# Side-chain edits to a nanobody modelled against an Amycolatopsis helix-turn-helix regulator

The target was a helix-turn-helix transcriptional regulator from Amycolatopsis, or possibly one domain of it: MLRYIDEDRTGAARMNDEEARPFRALGDPVRWVVLRHLAAAPGEVGASELADVVTVGQPTLSYHLAVLREAGLIERRKEGRQHFHRIRPEAVAELAEFLEAGLLKGPTVDEQTTA

The starting binder was a nanobody (VHH): EVQLVESGGGLVQAGDSLRLSCTASGRTLRGILVAWFRQAPGKEREFVSVIFVDDGTTDYADSVRGRFSISADSAKNTVYLQMNSLKPEDTAVYYCAVVSPNYGGGYSSTGAVLHWGQGTQVTVSS

This is the structural model for those sequences.
């Protein structure tokens, strides 16, 4: 589960490495295409279908899926030798909230007052 | 920093088999693509095979498909290239490489290589 970076202190002014990982995973054109396809799909998507969507070889697709999975943005279900993937919408929502709190609502660090 | 050390090269006769090893130190091979490239005299380095260590998915150049087999032993941080039915055309320096797929997913271009090993010579006599 992706942890919220600022629970009750200085807002989203800082980002640790674990919190940065999902954003790094988004920063690749192939992974973006994969995510968009998974998000549009009515259910799980098999690896062979994803291979048809992107123009990369199987080892590269496996690498990108692993990056997305380690970042917590997708999940994998095995059925025999076949692998099925789906997006984790709650993980994506957490990233959107992180960006909104940290960048769109403005800094909260200088609003802290000492008592 | 990653260090890649190839071994297992040598002089063999056509039709023989040979197994190359690539052992990494300084970082785990888990989560990365590892490839073999080769360079024959007077030619550019060319792709031979690639593996994603985590799940064992592989690809091969057409010239070696069905004869060569790439595999990994994560516990030993090592990737192997089993070369069967060797031909004089397979004579080359073989390089292990860590590959990062760039935009568009290429692993067969030397431009995708982040780190090269030192190479091991394979010579196949007729």
């Amino acid at each position: 589960m992706l942890r919220y970076i600022d629970e009750d202190r200085t807002g989203a002014a800082r980002m640790n490495d674990e919190e940065a990982r999902p954003f790094r995973a988004l920063g690749d054109p192939v992974r973006w295409v994969v995510l968009r396809h998974l998000a549009a799909a009515p259910g799980e998507v098999g690896a062979s279908e994803l291979a048809d969507v992107v123009t990369v070889g199987q080892p590269t697709l496996s690498y990108h899926l692993a990056v997305l999975r380690e970042a917590g943005l997708i999940e994998r279900r095995k059925e025999g030798r076949q692998h099925f993937h789906r997006i984790r919408p709650e993980a994506v929502a957490e990233l959107a909230e992180f960006l909104e709190a940290g960048l769109l609502k403005g800094p909260t660090v200088d609003e802290q007052t000492t008592a | 920093e990653v260090q890649l050390v190839e071994s297992g090269g040598g002089l063999v006769q056509a039709g023989d088999s040979l197994r190359l090893s690539c052992t990494a130190s300084g970082r785990t091979l888990r989560g990365i693509l590892v490839a073999w490239f080769r360079q024959a005299p007077g030619k550019e380095r060319e792709f031979v095979s690639v593996i994603f260590v985590d799940d064992g998915t592989t690809d091969y150049a057409d010239s070696v498909r069905g004869r060569f087999s790439i595999s990994a032993d994560s516990a030993k941080n090592t990737v192997y290239l089993q070369m069967n039915s060797l031909k004089p055309e397979d004579t080359a320096v073989y390089y292990c490489a860590v590959v990062s797929p760039n935009y568009g997913g290429g692993y067969s271009s030397t431009g995708a290589v982040l780190h090269w090993g030192q190479g091991t010579q394979v010579t196949v006599s007729s």

The site was largely helical, comprising target residues R31, Q58, P59, T60, S62, Y63, H64, A66 and E70, together with D28 and G57 in loops. Numbering runs sequentially along each chain and follows no antibody scheme. All structures and outcomes described here were computed, and none was measured in the laboratory.

In the starting model, binder residues L33 (CDR1), V50, F52, T57 and D59 (CDR2) and Y107 (CDR3) surrounded target P59. The binder's L33, F52 and P101 lay against target Y63, while its D55 and T57 hydrogen-bonded to target S62. Each mutant carried one edit to the binder and was compared with the parent, meaning the best design up to that point.

## G105→S

The G105→S mutant scored about level with the parent. The backbone of G105, in CDR3, had formed a hydrogen bond to target T60, whereas serine made no lasting contact. Binder D54 also came close to the like-charged target E70. Neither change appeared to matter much, and the parent was kept.

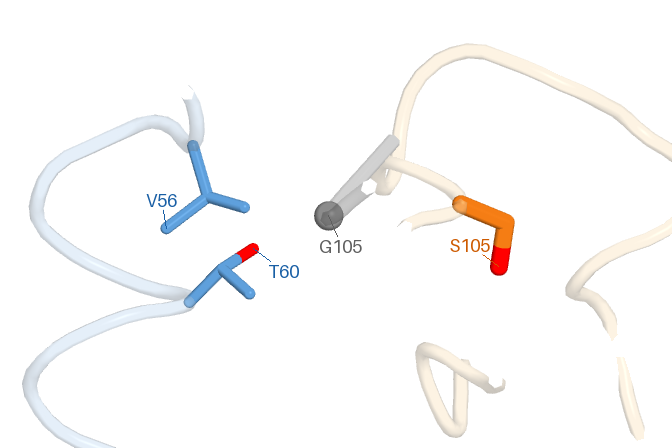
G105→S near target V56 and T60, with the old side chain in gray, the new one in orange and target residues in blue. Throughout, dashed lines are the polar contacts of just the one model drawn; the text goes by what most predictions agree on, which may be fewer bonds.

## D55→L

With D55→L, the nanobody was predicted to bind worse. The CDR2 aspartate had accepted a hydrogen bond from target S62, and the mutant could not be placed reliably on the target. Leucine is similar in size but cannot hydrogen-bond through its side chain, so it may have removed a polar anchor. The edit was discarded.

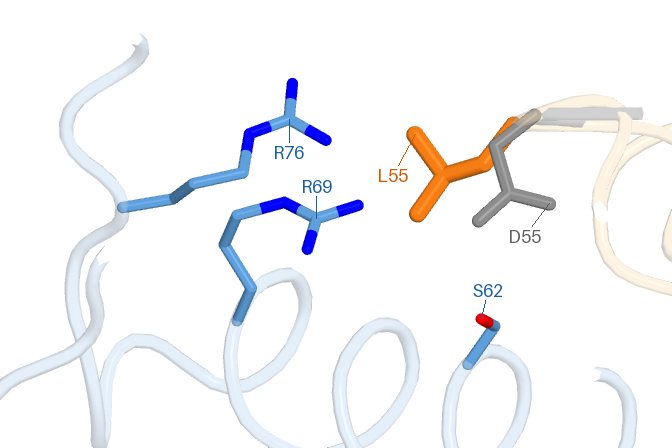
D55→L, shown with target S62, R69 and R76.

## T57→V

T57→V strengthened the modelled interaction. In CDR2, threonine had touched target P59 and hydrogen-bonded to S62. Valine, which has a methyl in place of the hydroxyl, gave up that bond and packed against target Q58 as well as P59. Binder F52 lost its contact with P59 in this model. Nonpolar packing beside the proline seems to have been worth more than the hydrogen bond, and this mutant became the parent.

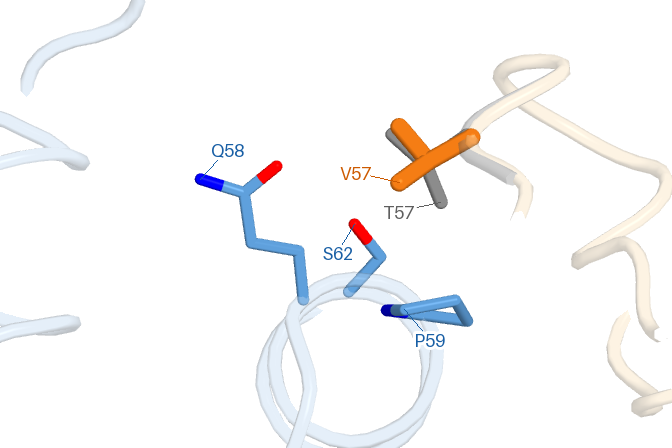
T57→V alongside target Q58, P59 and S62.

## G31→Q

The G31→Q mutant scored below the parent. Glycine in CDR1 had only grazed target Y63, while glutamine reached target E70 and lay against it. The added contact does not explain the decline, although the loop may have relied on backbone conformations that glycine adopts more easily. G31 was retained.

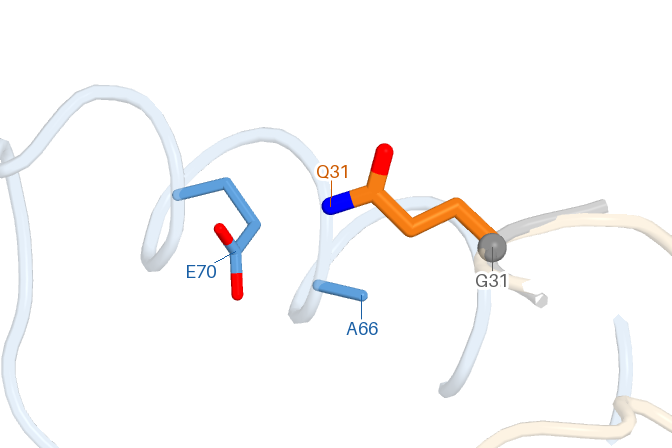
G31→Q with target A66 and E70.

## D55→Y

The modelled interaction became much weaker with D55→Y. The aspartate's hydrogen bond to target S62 was gone, and no dependable binding arrangement emerged. Tyrosine can hydrogen-bond, but its hydroxyl sits at the far end of a bulky ring and was probably a poor substitute for a short carboxylate. The parent stayed unchanged.

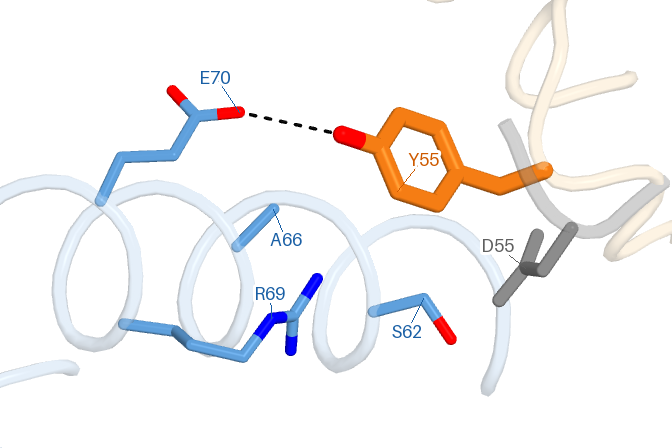
D55→Y, drawn with target S62, A66, R69 and E70.

## L33→V

L33→V was predicted to bind far worse than the parent. Leucine had reached from CDR1 to target P59 and Y63, whereas the valine mutant had no well-defined position on the target. Valine is also hydrophobic, but it is shorter and branches closer to the backbone, which suggests that reach and shape mattered here. The edit was dropped.

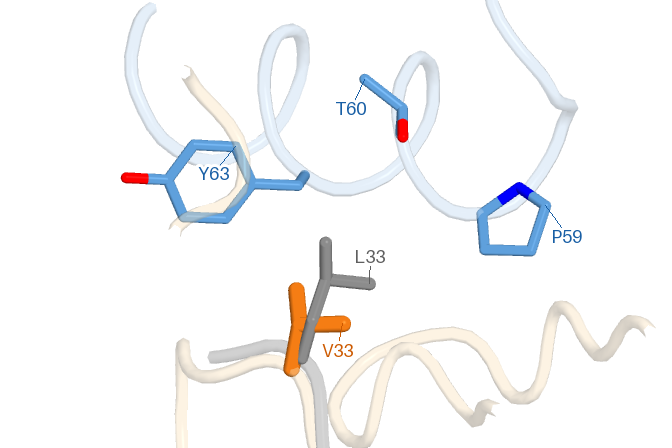
L33→V laid onto the parent's pose, with target P59, T60 and Y63.

## S100→N

The S100→N mutant scored above the parent. Serine in CDR3 had made only glancing contact with target Y63, and asparagine had no persistent contact at all. Elsewhere, binder V57 gained packing on target S62, and binder P101 lost its packing on T60. These shifts offer no clear explanation, though an indirect effect on loop shape is possible. N100 was carried forward.

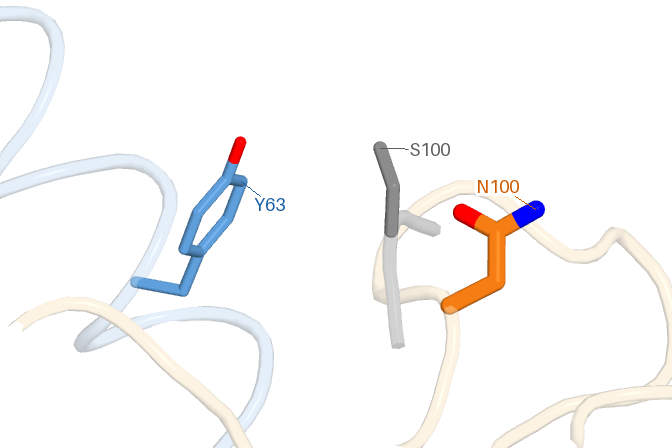
S100→N near target Y63.

## N102→A

N102→A weakened the modelled interaction. The CDR3 asparagine had brushed target D28, R31 and H64, and alanine kept only a faint contact with D28. Binder L33 packed on target Y63, a contact that had lapsed in the parent, but this did not compensate. Shortening the side chain probably withdrew it from a useful polar patch, and the edit was not kept.

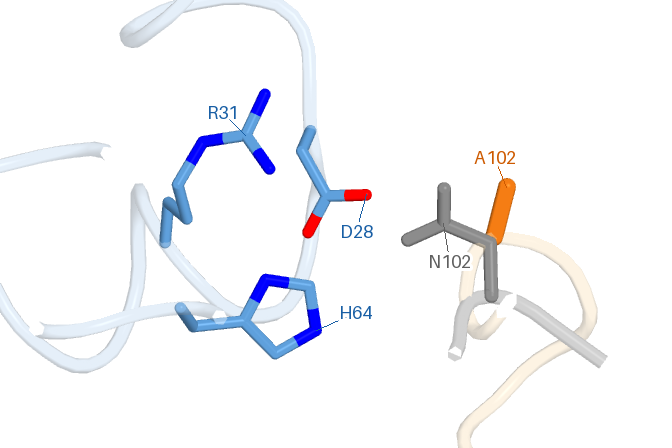
N102→A with target D28, R31 and H64.

## D55→Q

Predicted binding was worse with D55→Q. The longer, neutral glutamine hydrogen-bonded to target R76 instead of S62, and binder N102 gained a hydrogen bond to target D28. Since leucine, tyrosine and glutamine all fell short of aspartate, its short reach to S62, its negative charge or both were probably important. D55 remained in place.

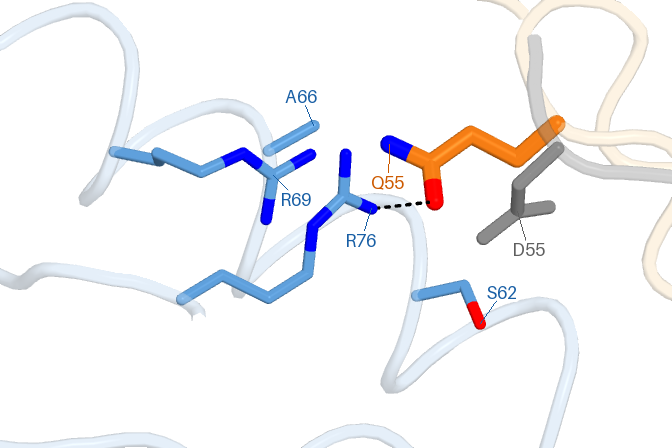
D55→Q among target S62, A66, R69 and R76.

## D59→I

The D59→I mutant scored far below the parent. Binder D59, in CDR2, had rested against target P59, and with isoleucine the complex could not be modelled with confidence. A hydrophobic residue might seem a natural partner for proline, but this branched one may have fitted badly or removed a useful polar group. The edit was rejected.

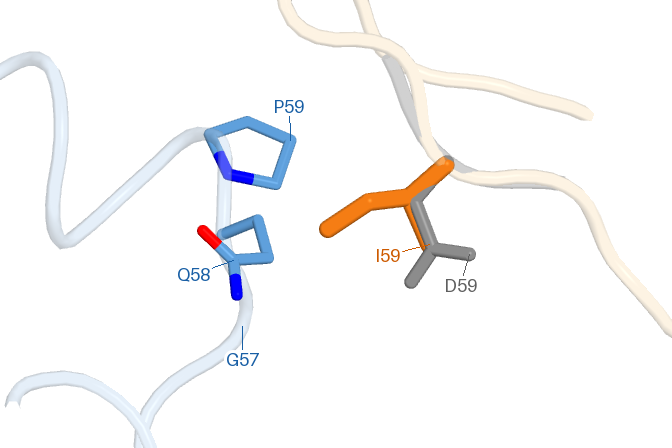
D59→I superimposed on the parent's pose, with target G57, Q58 and P59.

## T58→A

With T58→A, the nanobody was predicted to bind better. Both threonine and alanine at this CDR2 position made only marginal contact with target P59, so the contacts do not account for the gain. The smaller residue may have subtly adjusted its binder neighbours V57 and D59, which both touched that proline. This mutant became the new parent.

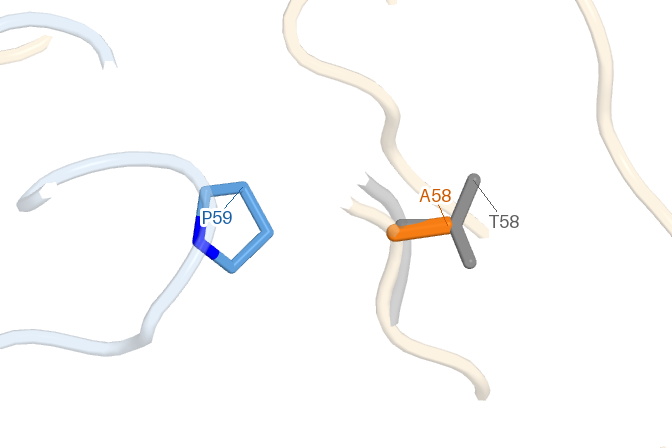
T58→A near target P59.

## G111→S

G111→S gave a weaker modelled interaction. Neither residue at this CDR3 position was in sustained contact with the target. The mutant gained packing of binder L33 on target Y63 and of binder P101 on target T60, which leaves the decline unexplained. Serine may have restricted a loop that benefited from glycine's flexibility. G111 was kept.

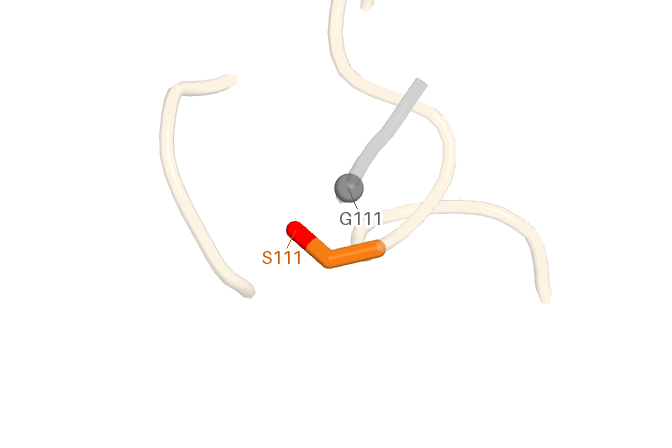
G111→S, with no target residue close enough to be drawn.

## D59→H

The D59→H mutant was predicted to bind worse. Histidine packed against target P59 just as aspartate had, so simply touching the proline was not enough. Together with the isoleucine result, this suggested a preference for a small or acidic side chain, although the two properties could not be separated. The parent was retained.

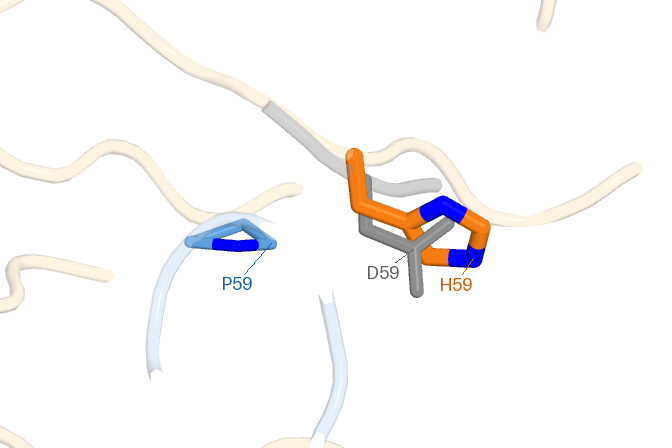
D59→H beside target P59.

## N102→Y

The modelled interaction grew stronger with N102→Y. Asparagine had barely reached target D28 and H64 in the parent. Tyrosine packed against D28, Y63 and H64 and formed hydrogen bonds to R31 and Y63. A broad aromatic ring with a polar tip plausibly suited this mixture of charged and aromatic residues, consistent with the earlier loss on shortening the side chain to alanine. The edit was adopted.

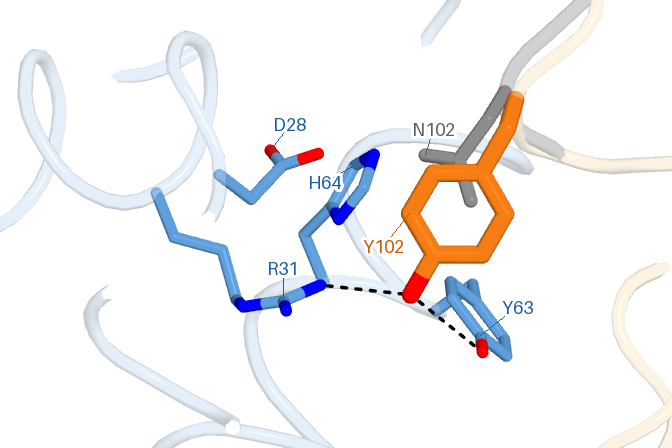
N102→Y with target D28, R31, Y63 and H64.

## L33→N

L33→N scored far below the parent. Leucine had packed on target P59, whereas the asparagine mutant settled into no convincing complex. Asparagine resembles leucine in outline but offers a polar amide to a nonpolar ring. With the valine result, this implied that the position needed both hydrophobicity and sufficient length. L33 was preserved.

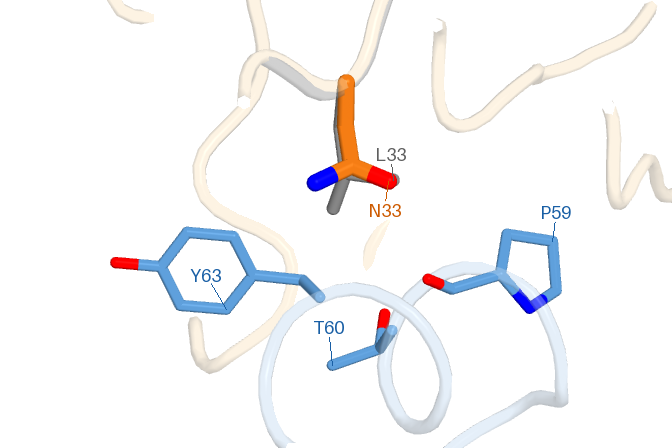
L33→N laid onto the parent's pose, with target P59, T60 and Y63.

## F52→T

The F52→T mutant was predicted to bind far worse. In the parent, the CDR2 phenylalanine spanned target P59, S62, Y63 and A66. Threonine still touched S62 and Y63 and hydrogen-bonded to the P59 backbone, but no longer packed on P59 or A66. Binder L33 shifted from P59 to Y63, and binder D55 formed a salt bridge with target R76. The new polar interactions apparently could not replace the ring's broad cover of the helix, and the edit was discarded.

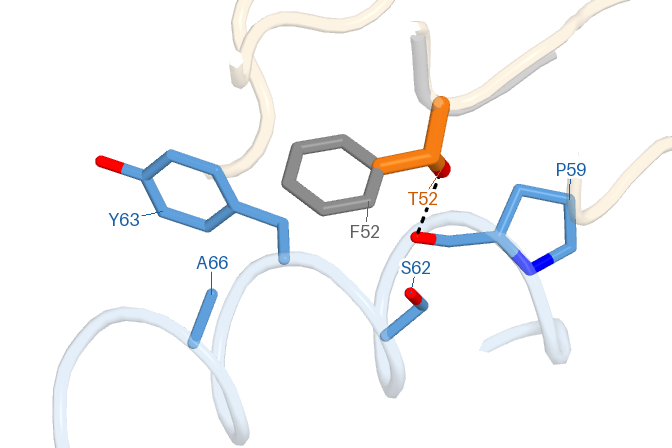
F52→T against target P59, S62, Y63 and A66.

## The resulting design and what the target favors

The best design carried T57→V + T58→A + S100→N + N102→Y. It scored far above the starting nanobody, and its interface was modelled with confidence.

Its sequence was: EVQLVESGGGLVQAGDSLRLSCTASGRTLRGILVAWFRQAPGKEREFVSVIFVDDGVADYADSVRGRFSISADSAKNTVYLQMNSLKPEDTAVYYCAVVNPYYGGGYSSTGAVLHWGQGTQVTVSS

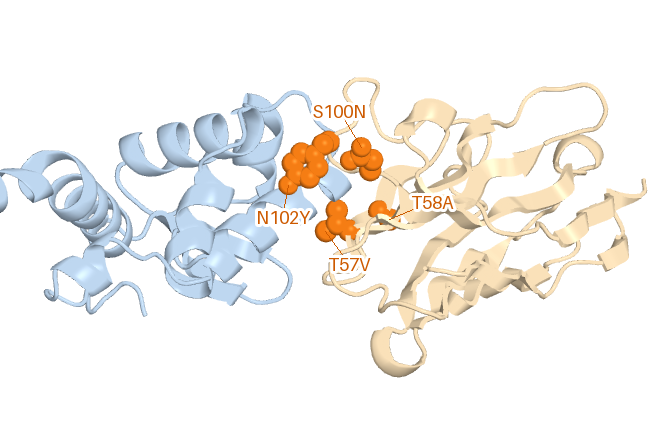
The whole final complex, with the target in pale blue, the binder in pale orange and the side chains that differ from the start as orange spheres.

The predictions favored a mostly nonpolar enclosure of target P59, formed by binder L33, V50, F52, V57 and Y107, with D59 alongside. Within it, leucine was preferred at 33, a large aromatic ring at 52 and valine over threonine at 57. V50 and Y107 were not varied, nor was P101, which lay on target Y63. At binder position 102, the models favored tyrosine, which combined packing and hydrogen bonding across target D28, R31, Y63 and H64. Aspartate was preferred at 55, where it bonded to target S62, and at 59. A58 and N100 helped for reasons that the contacts did not reveal, and binder D54 remained near target E70, a possible repulsion left untested.

The predictions argued against smaller or more polar residues at binder positions 33 and 52, neutral or bulkier replacements for D55 and D59, truncation at 102, and the substitutions tried at G31 and G111. Added contacts alone were a poor guide, since several mutants gained hydrogen bonds or packing yet scored lower. The models favored keeping the fit around target P59 and S62 while extending the interface toward D28, R31 and H64.